How does a binder grip a surface that mixes greasy, polar and charged groups? The target, an adhesin biosynthesis transcription regulatory protein, poses that problem with a largely helical site where tryptophan and cysteines lie alongside glutamate, arginines and histidines. Our binder is a nanobody, and both chains are numbered sequentially, without an antibody scheme. Every structure and binding effect here is computed, and none is measured.

The target: MKKLRGIPLPEEKQGLVRYTCLCYRDLPKYTQEKIQRLCCEAGGAYSAALWEVMCTRETVTAIALRHHVGESTLYRARKEFYVRWFRKR

The starting nanobody: QVQLQESGGGLVQPGGSLRLSCAASGGTLDDPEASWVRQAPGEGREWVSSILGRANPTFYADSVKGRFTIARDNVKNTLYLLMDSLKSDDTAVYYCAKKSTDRYGYSIDHWGQGTQVTVSS

A model of the two together, with the target as the first chain:
Amino acid sequence: MKKLRGIPLPEEKQGLVRYTCLCYRDLPKYTQEKIQRLCCEAGGAYSAALWEVMCTRETVTAIALRHHVGESTLYRARKEFYVRWFRKR
Amino acid sequence: QVQLQESGGGLVQPGGSLRLSCAASGGTLDDPEASWVRQAPGEGREWVSSILGRANPTFYADSVKGRFTIARDNVKNTLYLLMDSLKSDDTAVYYCAKKSTDRYGYSIDHWGQGTQVTVSS
Repeated sequence: MKKLRGIPLPEEKQGLVRYTCLCYRDLPKYTQEKIQRLCCEAGGAYSAALWEVMCTRETVTAIALRHHVGESTLYRARKEFYVRWFRKR
Repeated sequence: QVQLQESGGGLVQPGGSLRLSCAASGGTLDDPEASWVRQAPGEGREWVSSILGRANPTFYADSVKGRFTIARDNVKNTLYLLMDSLKSDDTAVYYCAKKSTDRYGYSIDHWGQGTQVTVSS
């Protein structure tokens, strides 16, 4: 797994978040709910697009086009999603 | 051309419930997503909730989380917003919304006419 620049987390923490989200269908309910909540907190109106960024293997470019959102908006939301994963509620 | 028609609004007391409907024609509500947006008098439009078209996760603004439920019926081609525990702050015109892109990359916003929800004591 490739570390994302600009996200202030070590590779292991980035990998934990990414692989957990990619397994969305197999996650327990409380973890699926955490992912949805973080999408809302980090993405707001763009929550659905952010969910696809985290939980699918589609590129940010393809998701941005299909959801009619700027790429930079999704990159900022993605960064916020990663950071929030480790915050206390 | 996608056409959206909202209904189900009305006057309700605080703590009451309403179900809004949005019937779609000329297109579907399942790609990529469909949303509810509201606008209170004198304010800008506020995103309320979205449902993702193909995987069905749902998303809510903090102000409505736990009180509102979004749903879609693909057979009836209809989007719903079930509103419980209504507060005066929920008073607004509610719009069903969908975006698309023309072949030149320009966004096209599709909105219904809106349905008024008024919560008063």

## K99H

Does K99H, in the binder's CDR3 loop, make predicted binding tighter, looser or the same? Looser. Histidine rests against the target's H68 as lysine does, while the binder's A55 loses the target's W51. Lysine's reach or charge may matter, but the local contacts do not explain the drop. The start remains our working design.

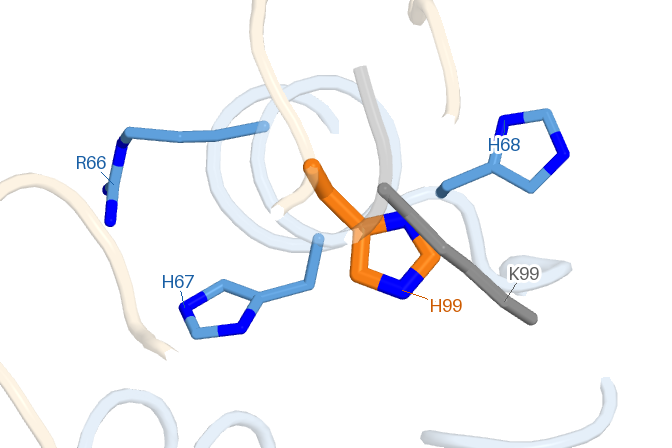
K99H near the target's R66, H67 and H68, with the old side chain gray, the new one orange and target residues blue. Here and below, any dashes link polar atoms that lie close in one sampled model; the discussion ignores those that don't recur across predictions.

## R54I and G105Q

Is pairing R54I in CDR2 with G105Q in CDR3 an improvement or a regression? A predicted improvement. Arginine has no steady partner, whereas isoleucine settles against the target's W51 and E52. Position 105 makes no lasting contact either way. A nonpolar side chain plausibly suits the tryptophan, but we cannot credit either edit alone. Both carry forward.

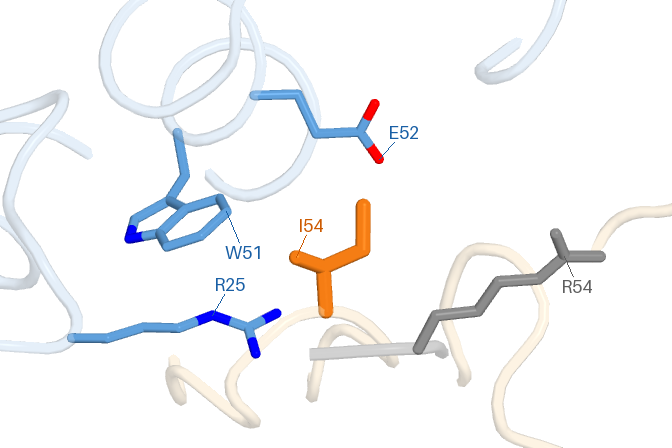
R54I beside the target's R25, W51 and E52.

## P32Y

Gain, loss or no change from P32Y in CDR1? A large predicted gain. Proline simply leans on the target's R66 and H67. Tyrosine keeps those contacts, reaches E52, and hydrogen bonds to each. A ring tipped with a hydroxyl seems well matched to this polar patch, and Y32 joins the working design.

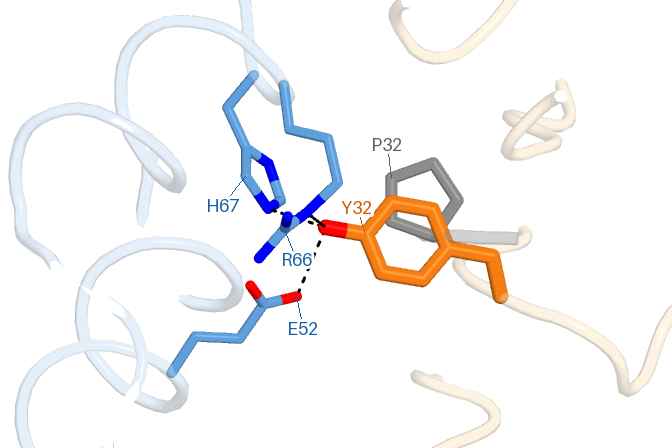
P32Y with the target's E52, R66 and H67.

## T101V

What is your verdict on T101V in CDR3: tighter, looser or the same? Tighter, by prediction. In the working design threonine only grazes the target's R66, while valine sits against it. The two are similar in shape, so replacing a hydroxyl with a nonpolar group probably helps. V101 is kept.

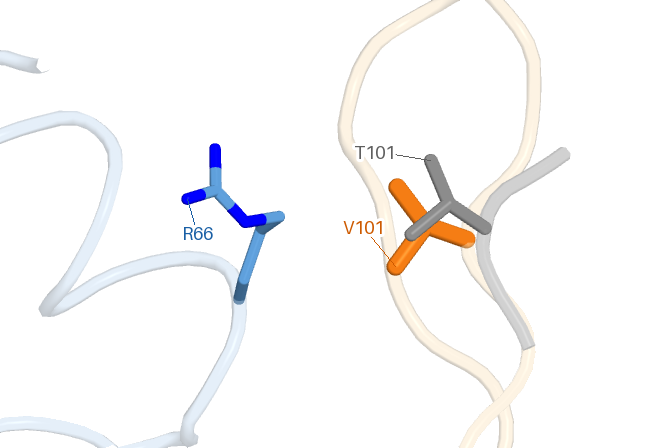
T101V next to the target's R66.

## F59T

Does F59T in CDR2 improve on the working design or set it back? It is a large predicted setback. Phenylalanine nestles among the target's Q36, C39, C40, S47, A48 and W51. With threonine, the binder cannot be placed reliably, presumably because so short a side chain cannot fill that space. F59 stays.

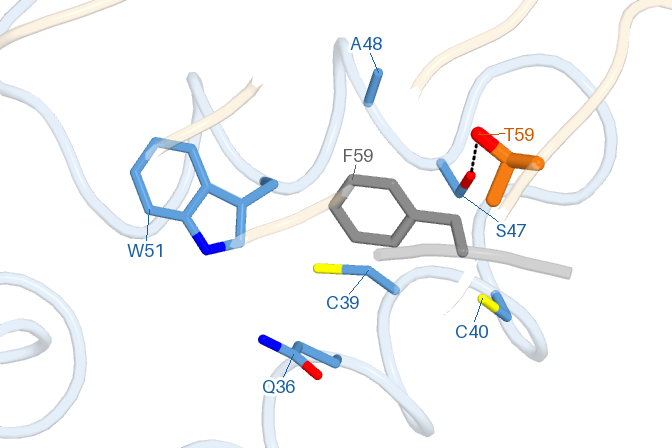
F59T among the target's Q36, C39, C40, S47, A48 and W51.

## F59L

Gain, loss or no change from F59L? A large predicted loss, again with no trustworthy bound arrangement. Leucine is hydrophobic but lacks a broad, flat ring, which suggests that greasiness alone does not satisfy the patch around the target's C39, C40 and W51. We keep phenylalanine.

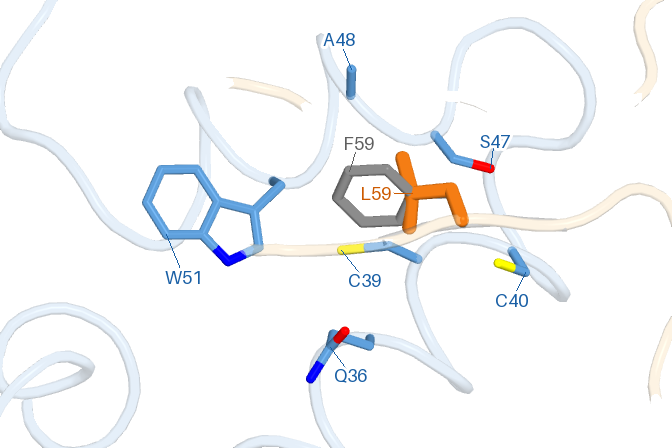
F59L laid onto the earlier design's pose, near the target's C39, C40 and W51.

## P57M

Should we expect tighter, looser or unchanged binding from P57M in CDR2? Much looser. Proline lies against the target's Q36 and W51, while the methionine variant has no dependable pose to inspect. Proline's compact, rigid ring may shape this loop, and it stays.

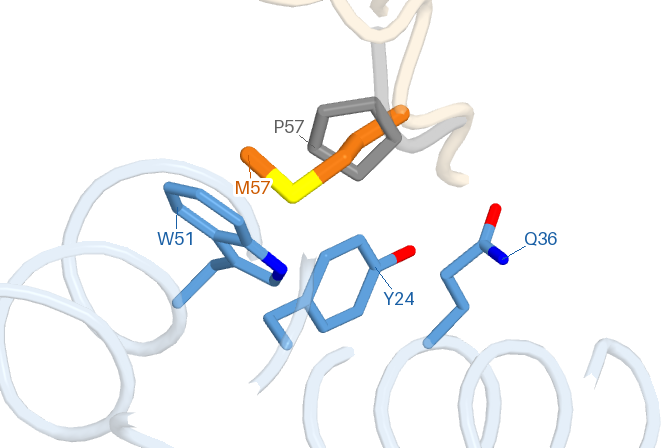
P57M laid onto the earlier design's pose, with the target's Y24, Q36 and W51.

## P57I

Is P57I an improvement or a regression? A large predicted regression. Isoleucine retains the target's Q36 and W51 and adds Y24, but its neighbors pay: the binder's I54 loses W51, and A55 loses the target's Y24 and R25. This fits the idea that proline positions the loop, and the edit is dropped.

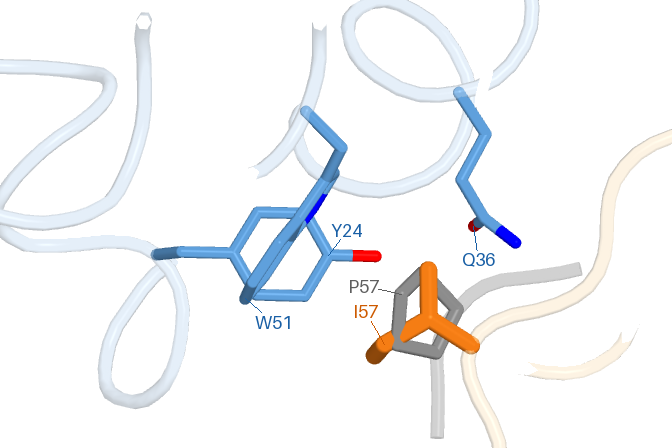
P57I beside the target's Y24, Q36 and W51.

## I54W

Does I54W in CDR2 bring a gain, a loss or no change? A predicted loss. Tryptophan keeps isoleucine's contact with the target's W51 and adds R25, but the binder's Y32 no longer rests on the target's H67. The bulk may shift how the binder sits, and I54 remains.

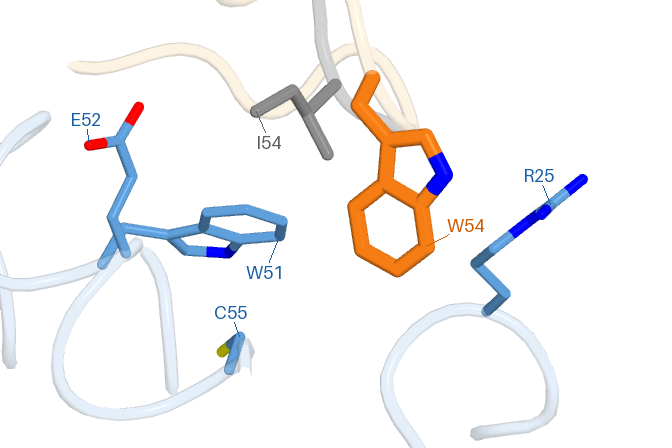
I54W with the target's R25, W51, E52 and C55.

## Y32G and S107E

Tighter, looser or the same with Y32G in CDR1 and S107E in CDR3? Looser, in the prediction. Glycine gives up tyrosine's hold on the target's E52, R66 and H67. Glutamate touches the target's H68 but lacks serine's hydrogen bonds to H68 and the R66 backbone. Either edit could be responsible, and neither is kept.

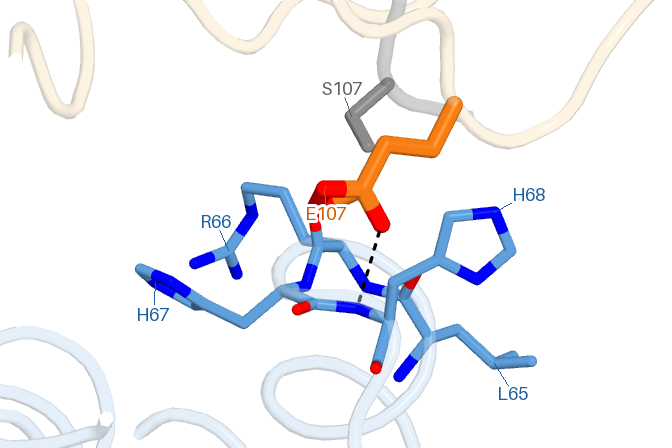
S107E near the target's L65, R66, H67 and H68.

## F59H

Is F59H a step forward or back? A long step back in predicted binding, with no convincing placement on the target. Histidine is aromatic, but smaller and more polar than phenylalanine. The patch by the target's cysteines and W51 appears to want a ring that is also hydrophobic, so F59 stays.

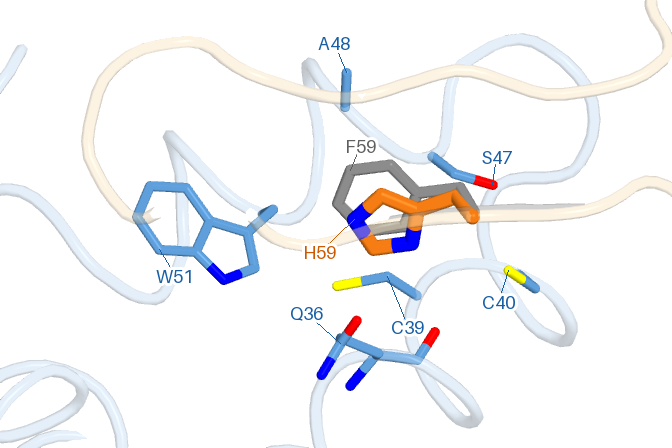
F59H laid onto the earlier design's pose, near the target's C39, C40 and W51.

## V101P

Gain, loss or no change from V101P? Essentially no predicted change. Proline gives up valine's contact with the target's R66, so that contact looks dispensable. Perhaps what counts is that both residues, unlike threonine, are nonpolar. The working design retains valine.

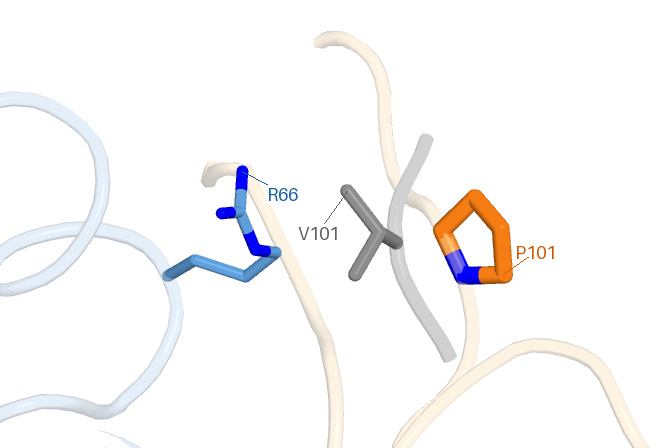
V101P next to the target's R66.

## Y32P

What verdict for Y32P, which restores the starting residue? Much looser predicted binding. Proline still touches the target's R66 and H67, but the hydrogen bonds to them and to E52 vanish, and the binder's V101 and S107 lose R66. Contacts regained elsewhere with H67 and H68 apparently cannot compensate. Tyrosine stays.

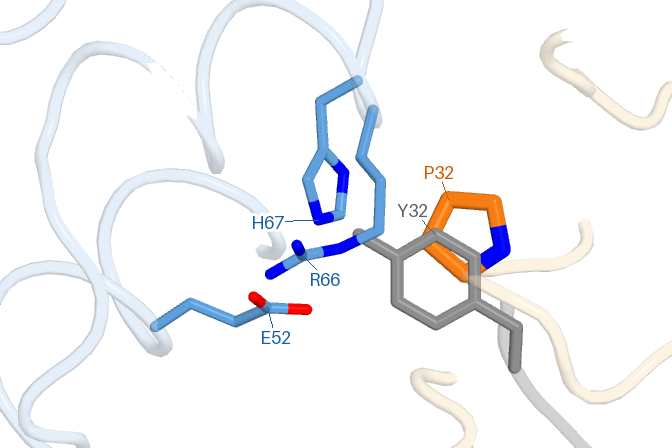
Y32P with the target's E52, R66 and H67.

## S107L

Is S107L an improvement or a regression? A large predicted regression. Leucine lies against the target's R66 and H67 and bonds to R66 backbone to backbone, but serine's hydrogen bond to H68 is gone. The binder's Y32 also loses its bonds to the target's E52 and R66, suggesting that bulk here disturbs the polar network. Serine stays.

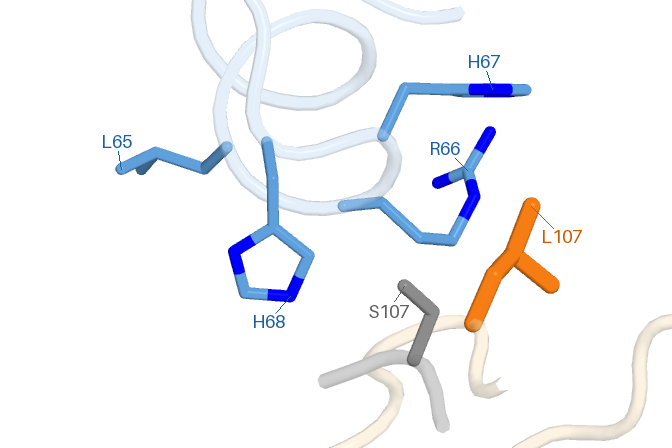
S107L near the target's L65, R66, H67 and H68.

## T58K and Q105G

Do T58K in CDR2 and Q105G in CDR3 bring a gain or a loss? Neither, as predicted binding is about level. Lysine keeps the backbone hydrogen bond to the target's Q36 but loses threonine's side-chain bond. Glycine gives up the bond that Q105 now makes to the target's R66. Both side chains seem dispensable, unless the edits offset each other. The working design is unchanged.

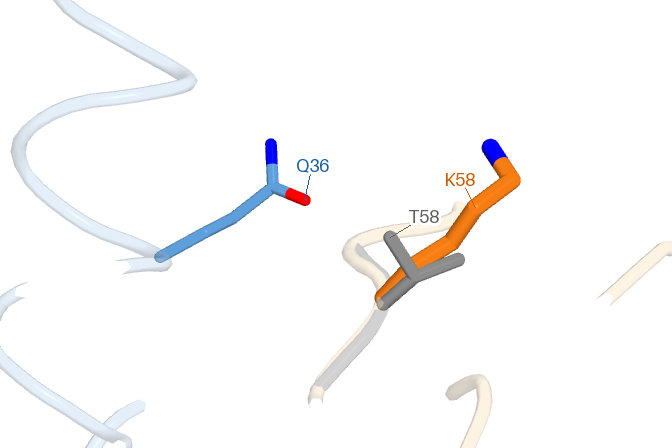
T58K beside the target's Q36.

## K99T

Tighter, looser or the same with K99T? Looser, as modelled. Lysine now lies along the target's H67, whereas threonine only brushes R66, and the binder's E33 loses the target's A48. As with histidine, lost length or charge may be the cause. K99 stays.

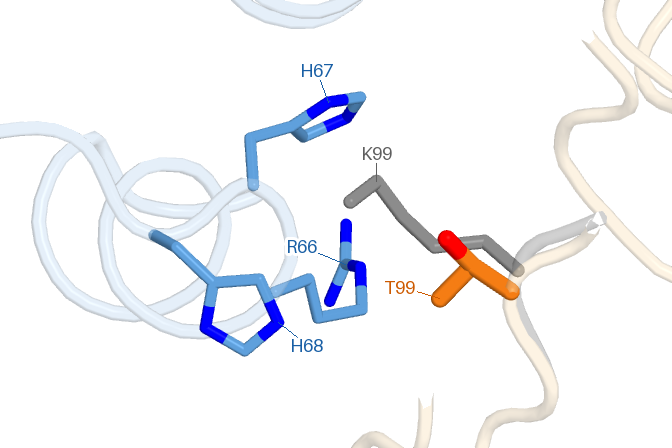
K99T near the target's R66, H67 and H68.

## S107N

Does S107N improve on the working design or fall behind it? It is predicted to fall behind. Asparagine preserves serine's contacts with the target's R66 but misses the hydrogen bond to H68. Every replacement tried here loses that bond, suggesting that a small hydroxyl has the geometry for it. Serine is retained.

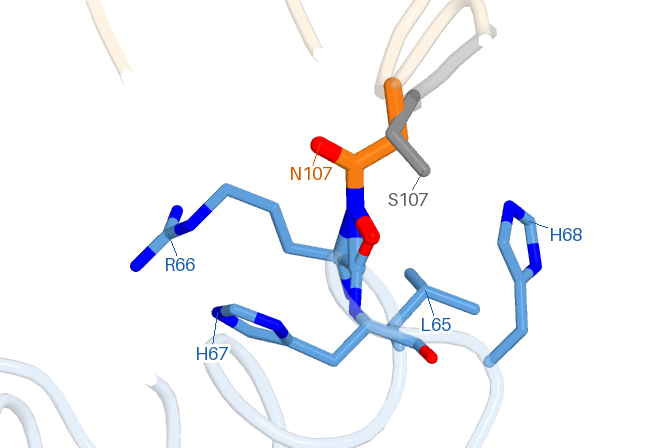
S107N near the target's L65, R66, H67 and H68.

## What does this target want?

The best design overall carries P32Y, R54I, T101V and G105Q. It is predicted to bind far better than the start, through a confidently modelled interface.

Its sequence: QVQLQESGGGLVQPGGSLRLSCAASGGTLDDYEASWVRQAPGEGREWVSSILGIANPTFYADSVKGRFTIARDNVKNTLYLLMDSLKSDDTAVYYCAKKSVDRYQYSIDHWGQGTQVTVSS

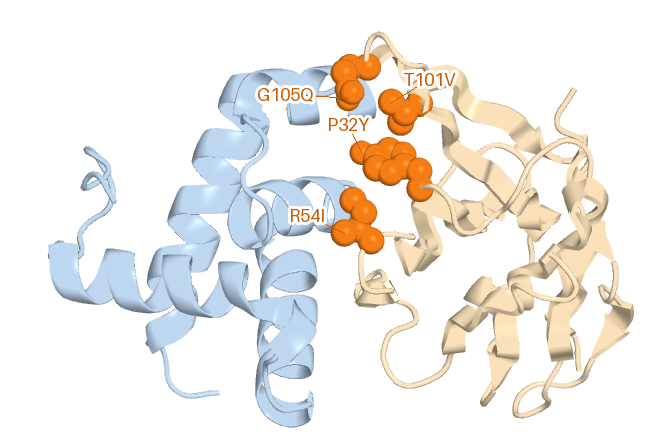
The final complex, with the target pale blue, the binder pale orange and side chains that differ from the start as orange spheres.

Around the target's W51, the predictions favor closely fitted nonpolar residues from CDR2: phenylalanine at 59, proline at 57 and a moderately sized isoleucine at 54. Around the target's E52, R66, H67 and H68, they favor well-placed hydrogen bonds from the binder's Y32 and S107, with a long lysine at 99. Binder position 101 accepts valine or proline, and 58 and 105 appear tolerant when changed together.

The predictions argue against smaller or more polar residues at 59, replacing P57, giving up Y32, shortening K99, or adding bulk at 54 or 107. They favor edits that preserve their neighbors' contacts over those that merely add one of their own.